Q: The target is the extradiol ring-cleavage dioxygenase LigAB LigA subunit domain-containing protein from Pyrobaculum: MISRNDKFKIESLLRDFHLKPEVRERFKKEPDRVMQEYGIDPNYWPLLKEGRLRTLYQMGIHQLLLYHLAHVLGIKRDEYVRRINSPEY

The starting antibody Fv, numbered sequentially along each chain, is: VH: QVQLVQSGAEVKKPGSSVKVSCKASGGNFASMGLSWVRQAPGQGLEYLGYILVLANIVNYNEKFKGRVTITADKSTSTAYMELSSLRSEDTAVYYCARYRYPSIFSKKYDDVWGQGTMVTVSS VL: DVVMTQSPLSLPVTLGQPASISCRSSQSLTNSDGDTYLNWFQQRPGQSPRRLIYKGSKRDSGVPDRFSGSGSGTDFTLKISRVEAEDVGVYYCMQDYHFPRTFGQGTKLEIK

Co-folded model of the target and the binder:
Amino acid sequence: MISRNDKFKIESLLRDFHLKPEVRERFKKEPDRVMQEYGIDPNYWPLLKEGRLRTLYQMGIHQLLLYHLAHVLGIKRDEYVRRINSPEY
Amino acid sequence: QVQLVQSGAEVKKPGSSVKVSCKASGGNFASMGLSWVRQAPGQGLEYLGYILVLANIVNYNEKFKGRVTITADKSTSTAYMELSSLRSEDTAVYYCARYRYPSIFSKKYDDVWGQGTMVTVSS
Amino acid sequence: DVVMTQSPLSLPVTLGQPASISCRSSQSLTNSDGDTYLNWFQQRPGQSPRRLIYKGSKRDSGVPDRFSGSGSGTDFTLKISRVEAEDVGVYYCMQDYHFPRTFGQGTKLEIK
Repeated sequence: MISRNDKFKIESLLRDFHLKPEVRERFKKEPDRVMQEYGIDPNYWPLLKEGRLRTLYQMGIHQLLLYHLAHVLGIKRDEYVRRINSPEY
Repeated sequence: QVQLVQSGAEVKKPGSSVKVSCKASGGNFASMGLSWVRQAPGQGLEYLGYILVLANIVNYNEKFKGRVTITADKSTSTAYMELSSLRSEDTAVYYCARYRYPSIFSKKYDDVWGQGTMVTVSS
Repeated sequence: DVVMTQSPLSLPVTLGQPASISCRSSQSLTNSDGDTYLNWFQQRPGQSPRRLIYKGSKRDSGVPDRFSGSGSGTDFTLKISRVEAEDVGVYYCMQDYHFPRTFGQGTKLEIK
């Protein structure tokens, strides 16, 4: 289970993908720097960059916020559904 | 750059257990997802399960009915697969493997396989 | 579980000639966007498997262009345009659309 602090940092970024278009666009160009600025532990960076939606959900990340990550990554509806229902994603 | 090195061959009796190790190097072990796959002699490949090291999230192929346990030790960068209640049909080469999928940040798929561990179950 | 069926199971080929391997799945592996979740692996004698093709038709890093994959839905084909001595081995299809991942039974390619 992810710590409350790490969960908060990740969810803050995902919420800002929706609320702050400039964060969304920066993430596409320099994802590591953006995640570092949000204080996200580098061990989580591959999960976010690869769109590991099922894994993030199982770690406790709020499902509605995972949709914002999918949008930033260009993960379309059918692929979103597949990932969220696949244990290896 | 990532390499997976597995423990050596084992000969086991029916009813016992075997624990195969898979040591990772050249990457960030904590962020890895590792799959376990086996291959009986003259047979095809069979998926056993998967671990995400960081979150300690494990998913098993139901076929093994709780006989498989997959774990990881971050301090030694080593994943383990333990198969209990061994039967002769469990004789196989056991592989650990890492798969990655492309994203907007990485267009290149990587797969990395361990060298395999022969487990022979005989009386 | 999704059943993957390969044919032929044994494929002797004359060096330099083409080879073709079929794989059929019991459920569709193609989503509504046209993405196909079918992979091809090669296992040379005494070696670990190596992925050749992912997403039905895309070659993995370092895979020669004589290897090509095609198909959608439930029917898939791996082709080798000109078989070389180093191509000897067993070829597996694998689906990763439905959990758990499942493999075909393998096709042993041999040089006549």

A: All structures and binding changes here are computed, not measured, reflecting how a structure prediction model rates each variant's interface.

Q: What happens with tyrosine in place of heavy Leu54, leucine in place of light Tyr37 and proline in place of light Tyr97?

A: Predicted binding is reduced. Originally, heavy Leu54 rests against target Asn43 and Tyr44, both light tyrosines touch target Arg82, and light Tyr37 hydrogen-bonds to target Glu79. Leucine cannot make that bond, but the variant has no reliable pose to confirm a cause. The starting design remains the template, the best design so far.

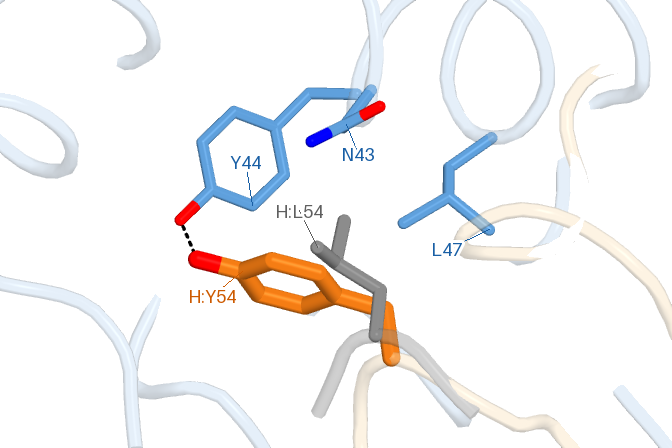
Tyrosine in place of heavy Leu54 near target Asn43, Tyr44 and Leu47, with the old side chain gray, the new orange and target residues blue. The close-ups each come from a single predicted structure, whose polar contacts are dashed; a bond that most other predictions lack is treated as absent in the text.

Q: And lysine in place of light Arg101?

A: Predicted binding is unchanged, so arginine stays. Both side chains form a salt bridge with target Glu88, suggesting that either positive group serves.

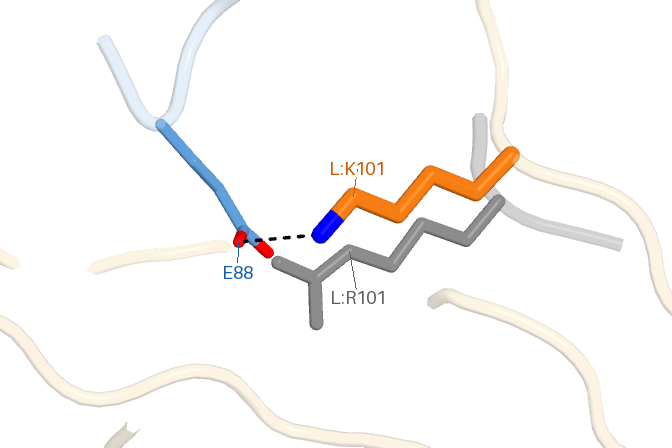
Lysine in place of light Arg101, beside target Glu88.

Q: What about tyrosine in place of heavy Ser31, histidine in place of heavy Tyr50 and threonine in place of heavy Phe105?

A: These are expected to reduce affinity sharply. In the template, heavy Ser31 touches target Pro46, heavy Tyr50 hydrogen-bonds to target Arg52, and heavy Phe105 nestles among target Phe27, Lys28, Pro31, Lys49 and Leu73. Threonine is probably too small for that patch, though the new pose is uncertain and no substitution is isolated.

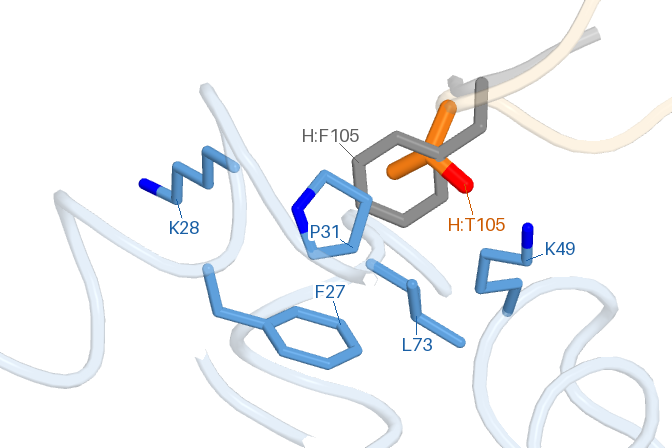
Threonine in place of heavy Phe105, among target Phe27, Lys28, Pro31, Lys49 and Leu73.

Q: How about isoleucine in place of heavy Ser35, valine in place of heavy Ile104 and histidine in place of light Asn31?

A: The variant has reduced predicted binding. The original residues respectively graze target Glu88 and lie against target Leu73 and Asp78. The complex cannot be modelled confidently, leaving the cause open.

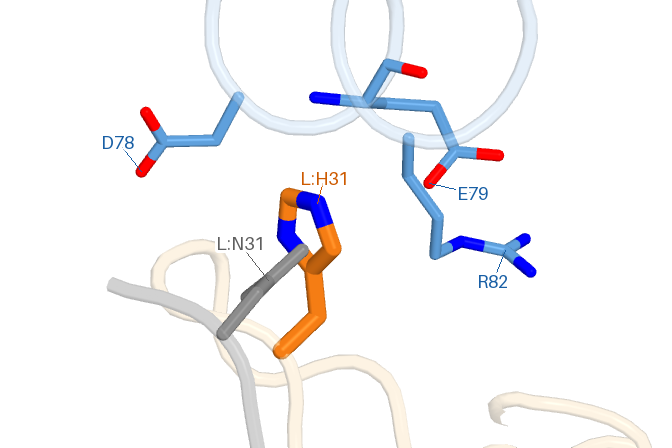
Histidine in place of light Asn31, near target Asp78, Glu79 and Arg82.

Q: What comes of arginine in place of heavy Ser103, lysine in place of light Ser32 and serine in place of light Asp33?

A: Predicted binding is greatly reduced. In the template, heavy Ser103 hydrogen-bonds to the backbone of target Lys49, and light Ser32 to target Asp78. Long side chains may disrupt these close contacts, outweighing any relief of repulsion between light Asp33 and target Asp78, but there is no dependable pose to check.

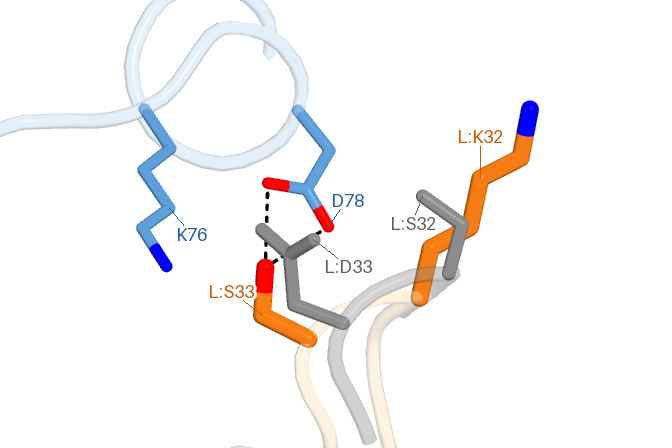
Serine in place of light Asp33 and lysine in place of light Ser32, near target Lys76 and Asp78.

Q: And tryptophan in place of heavy Leu54, glutamine in place of heavy Ala55 and lysine in place of light Tyr37?

A: This combination is expected to reduce affinity. The original heavy residues touch target Asn43, Tyr44 and Met59, while light Tyr37 lies against target Glu79 and Arg82. Both variants lacking that tyrosine fare worse, hinting that it matters, although both carry other substitutions and neither is placed reliably.

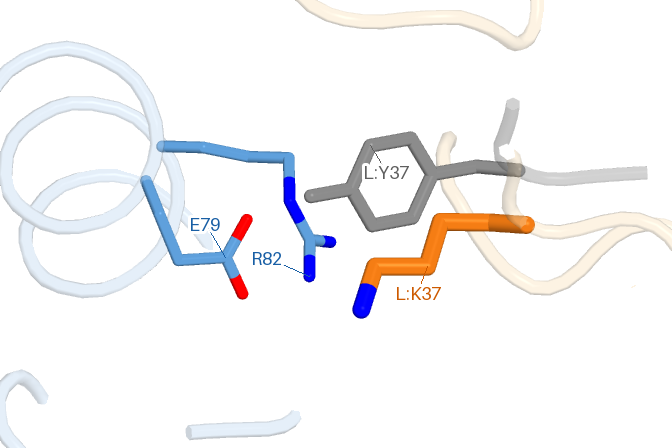
Lysine in place of light Tyr37, beside target Glu79 and Arg82.

Q: What about asparagine in place of heavy Ala30, tyrosine in place of heavy Arg100 and arginine in place of light Tyr97?

A: Predicted binding is improved, and this becomes the template. The new residues only brush target Asn43, Tyr89 and Arg82, respectively. Elsewhere, the backbone of heavy Ser31 gains a hydrogen bond to target Arg52, and heavy Tyr101 settles against target Glu50 and Arg52, while heavy Tyr47 loses its bond to target Glu88. The benefit may be indirect, and no single substitution can be credited.

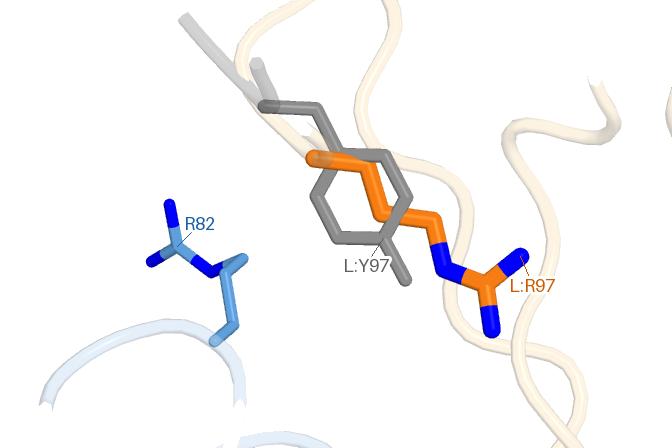
Arginine in place of light Tyr97, beside target Arg82.

Q: How do serine in place of heavy Gly33, threonine in place of heavy Ser103 and glutamate in place of light Asp33 fare?

A: They are expected to reduce affinity substantially. Both heavy positions keep their contacts. Light Glu33 bonds to the backbone of target Arg77 but presses against the similarly charged target Asp78. Repulsion may contribute, as may lost hydrogen bonds from heavy Ser31, Ser35 and Pro102 to target Arg52, Glu88 and Arg83, although other bonds form.

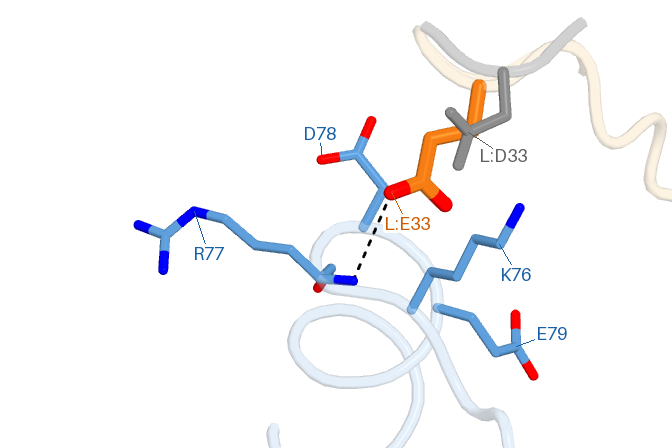
Glutamate in place of light Asp33, near target Lys76, Arg77 and Asp78.

Q: What does glutamate in place of heavy Leu52 do?

A: It is expected to enhance affinity, and it joins the template. Leucine touches target Thr55 and Met59; glutamate keeps the Thr55 contact and adds a salt bridge with target Arg52. Pairing with that positive charge is the likely source of the gain.

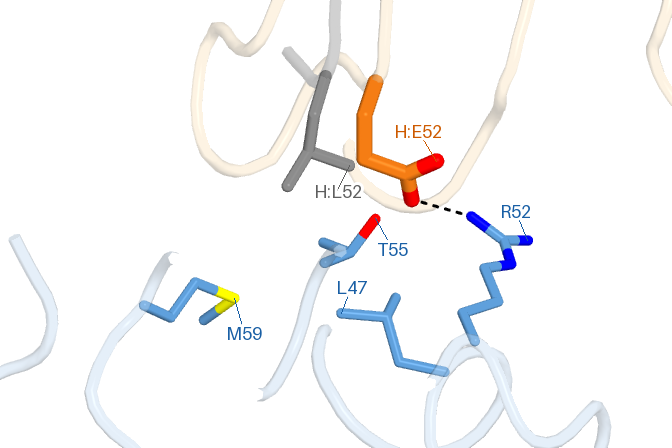
Glutamate in place of heavy Leu52, among target Leu47, Arg52, Thr55 and Met59.

Q: And alanine in place of heavy Gly33, threonine in place of heavy Ser103 and asparagine in place of light Lys58?

A: Predicted binding is unchanged, and the template stands. Heavy position 33 still grazes target Arg52, and light position 58 makes no lasting contact. Threonine preserves serine's hydrogen bond to the backbone of target Lys49, so it alone probably does not explain the earlier large drop.

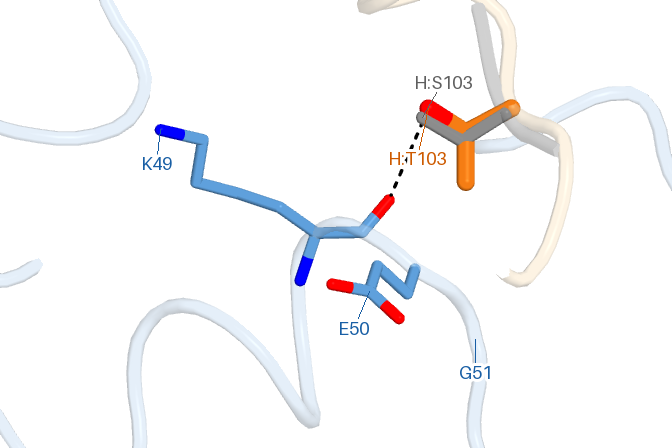
Threonine in place of heavy Ser103, beside target Lys49 and Glu50.

Q: What about serine in place of light Asn31?

A: No real change in affinity is expected, so asparagine remains. Either small polar residue fits against target Asp78, and extra contacts between light Asp33 and that aspartate bring no evident benefit.

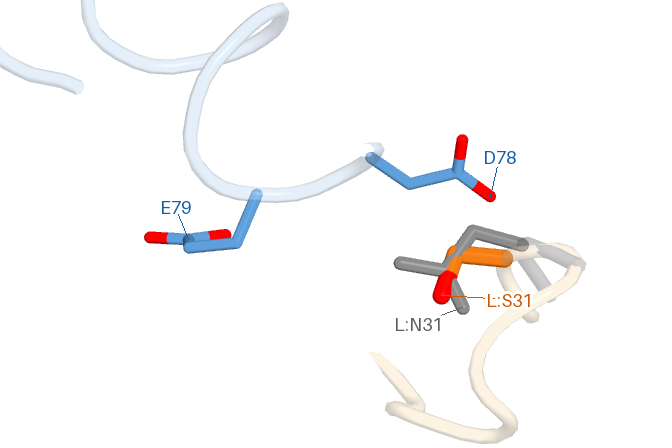
Serine in place of light Asn31, near target Asp78 and Glu79.

Q: What follows from histidine in place of heavy Asn28, lysine in place of heavy Ser31 and tyrosine in place of light Asp96?

A: Predicted binding is strongly reduced. Both heavy positions lose hydrogen bonds to target Asn43, although the lysine finds the backbone of target Pro42. Light position 96 loses its salt bridge with target Arg82 and its backbone bond to target Tyr89. Any of these losses could matter.

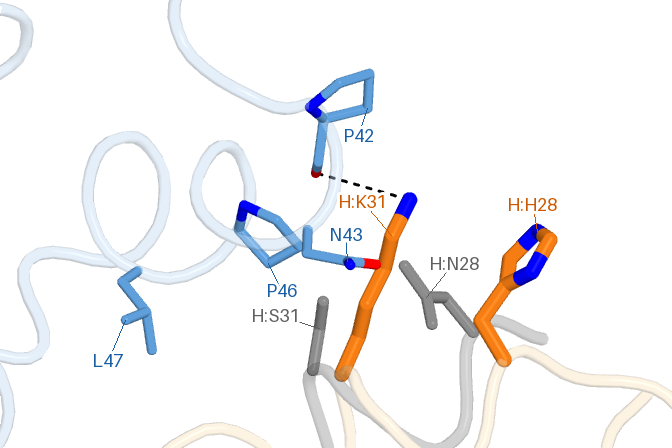
Lysine in place of heavy Ser31 and histidine in place of heavy Asn28, near target Pro42, Asn43 and Pro46.

Q: How about arginine in place of heavy Tyr100, proline in place of heavy Tyr101 and alanine in place of light Asp60?

A: Together they improve predicted binding, and all enter the template. The restored heavy Arg100 reaches target Glu50, whereas the tyrosine has no stable contact. Heavy Pro101 stays against target Tyr89 but gives up target Glu50 and Arg52, and light position 60 remains off the interface. Proline may stiffen the heavy CDR3 loop favorably, but the contacts do not clearly explain the gain.

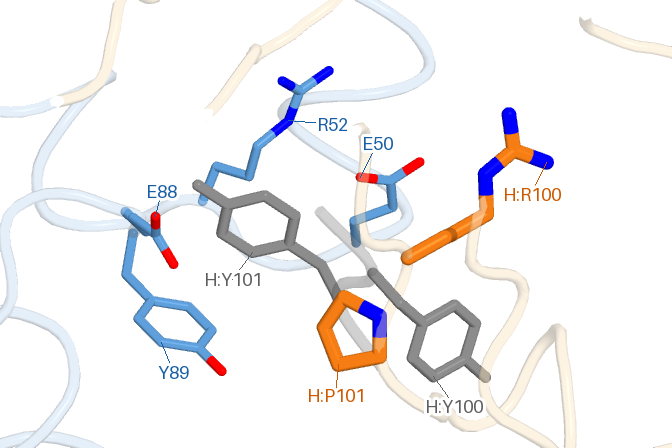
Proline in place of heavy Tyr101 and arginine in place of heavy Tyr100, near target Glu50, Arg52 and Tyr89.

Q: And methionine in place of heavy Ala55?

A: This leaves predicted binding unchanged, so alanine stays. Methionine keeps the contact with target Met59 and extends to target Met1 and Ile2, but touching the chain's end apparently adds little.

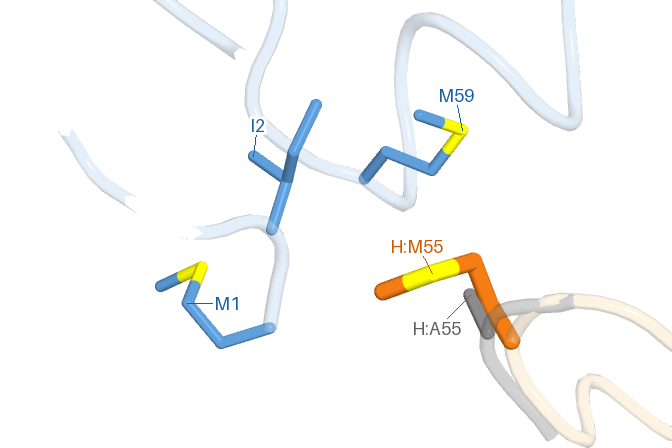
Methionine in place of heavy Ala55, beside target Met1, Ile2 and Met59.

Q: What happens with threonine in place of heavy Ile57, isoleucine in place of light Phe99 and tyrosine in place of light Arg101?

A: A large reduction in affinity is expected. Threonine nearly loses the original contact with target Gln58, while light Ile99 still meets target Pro87. Light Tyr101 hydrogen-bonds to target Ser86 but forfeits the salt bridge with target Glu88. Since lysine is tolerated there, the lost charge is a plausible cause, though it is not tested alone.

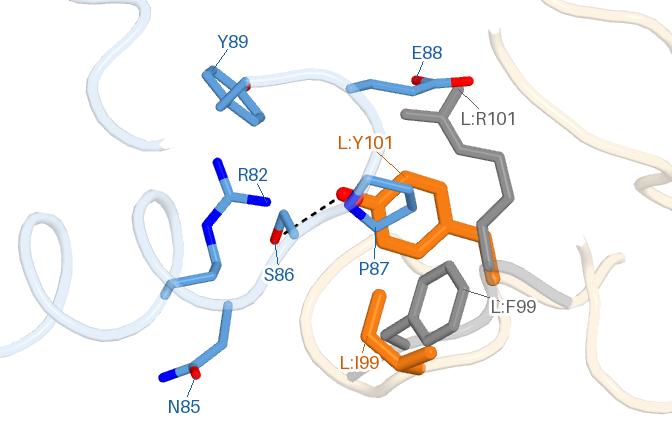
Tyrosine in place of light Arg101 and isoleucine in place of light Phe99, near target Ser86, Pro87 and Glu88.

Q: What does arginine in place of heavy Leu54 do?

A: Predicted binding is about the same, and leucine is retained. Arginine still touches target Asn43 and Tyr44, leaves target Leu47, and forms salt bridges with target Asp6 and Asp41. The cost of stripping water from those charges may cancel their attraction.

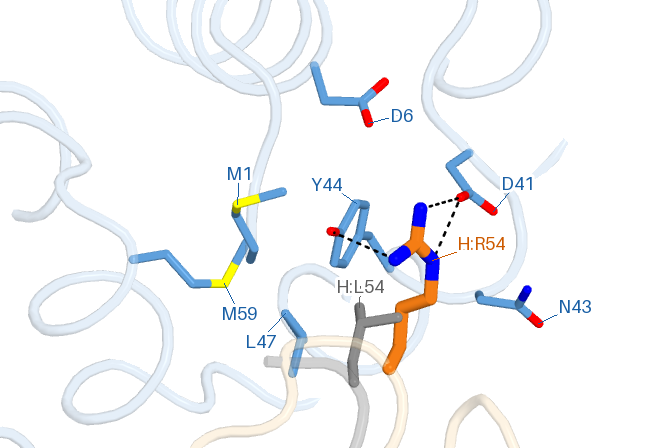
Arginine in place of heavy Leu54, among target Asp6, Asp41, Asn43 and Tyr44.

Q: And tryptophan in place of light Asp33?

A: Affinity is expected to hold steady, so the template keeps aspartate. Tryptophan trades contact with target Lys76 for contact with target Asp78 and removes a close pairing of negative charges. Those effects may offset each other.

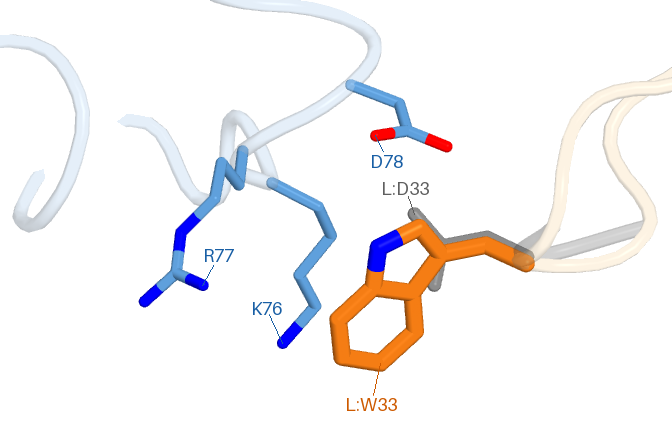
Tryptophan in place of light Asp33, near target Lys76, Arg77 and Asp78.

Q: Which design is best overall?

A: The current template, whose predicted binding is greatly improved over the start, with a confidently modelled interface. It carries heavy Asn30, Glu52 and Pro101 with light Ala60 and Arg97: VH: QVQLVQSGAEVKKPGSSVKVSCKASGGNFNSMGLSWVRQAPGQGLEYLGYIEVLANIVNYNEKFKGRVTITADKSTSTAYMELSSLRSEDTAVYYCARYRPPSIFSKKYDDVWGQGTMVTVSS VL: DVVMTQSPLSLPVTLGQPASISCRSSQSLTNSDGDTYLNWFQQRPGQSPRRLIYKGSKRASGVPDRFSGSGSGTDFTLKISRVEAEDVGVYYCMQDRHFPRTFGQGTKLEIK

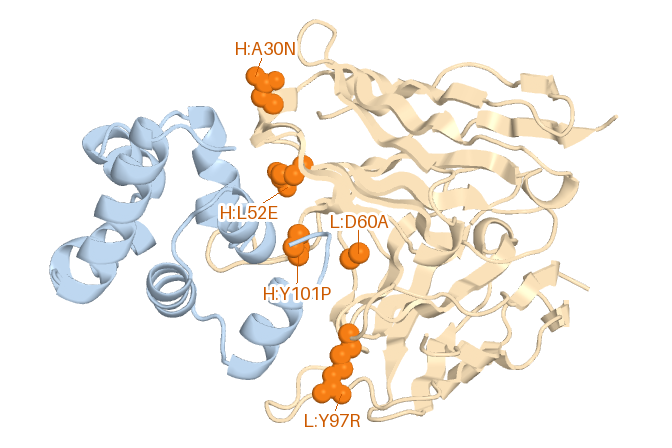
The whole final complex, target pale blue and binder pale orange, with side chains that differ from the start as orange spheres.

Q: What does this target want from a binder?

A: The predictions favor complementary charges at particular sites. The clearest is glutamate at heavy 52 facing target Arg52, the only gain traced to one substitution. They also favor arginine or lysine at light 101 for target Glu88. The other retained substitutions, including heavy Pro101 against target Tyr89, are supported only in groups.

Less directly, they favor aromatic rings at heavy 105, for the patch around target Phe27 and Pro31, and at light 37, for target Glu79 and Arg82. Compact hydrogen-bonding residues appear to suit heavy 28 and 31 by target Asn43, heavy 103 by target Lys49, and light 32 by target Asp78, as does aspartate at light 96 by target Arg82.

They disfavor combinations that remove those rings, put bulky residues at those polar sites or neutralize light 101. Larger side chains introduced singly at heavy 54, heavy 55 or light 33 make new contacts without improving predicted binding.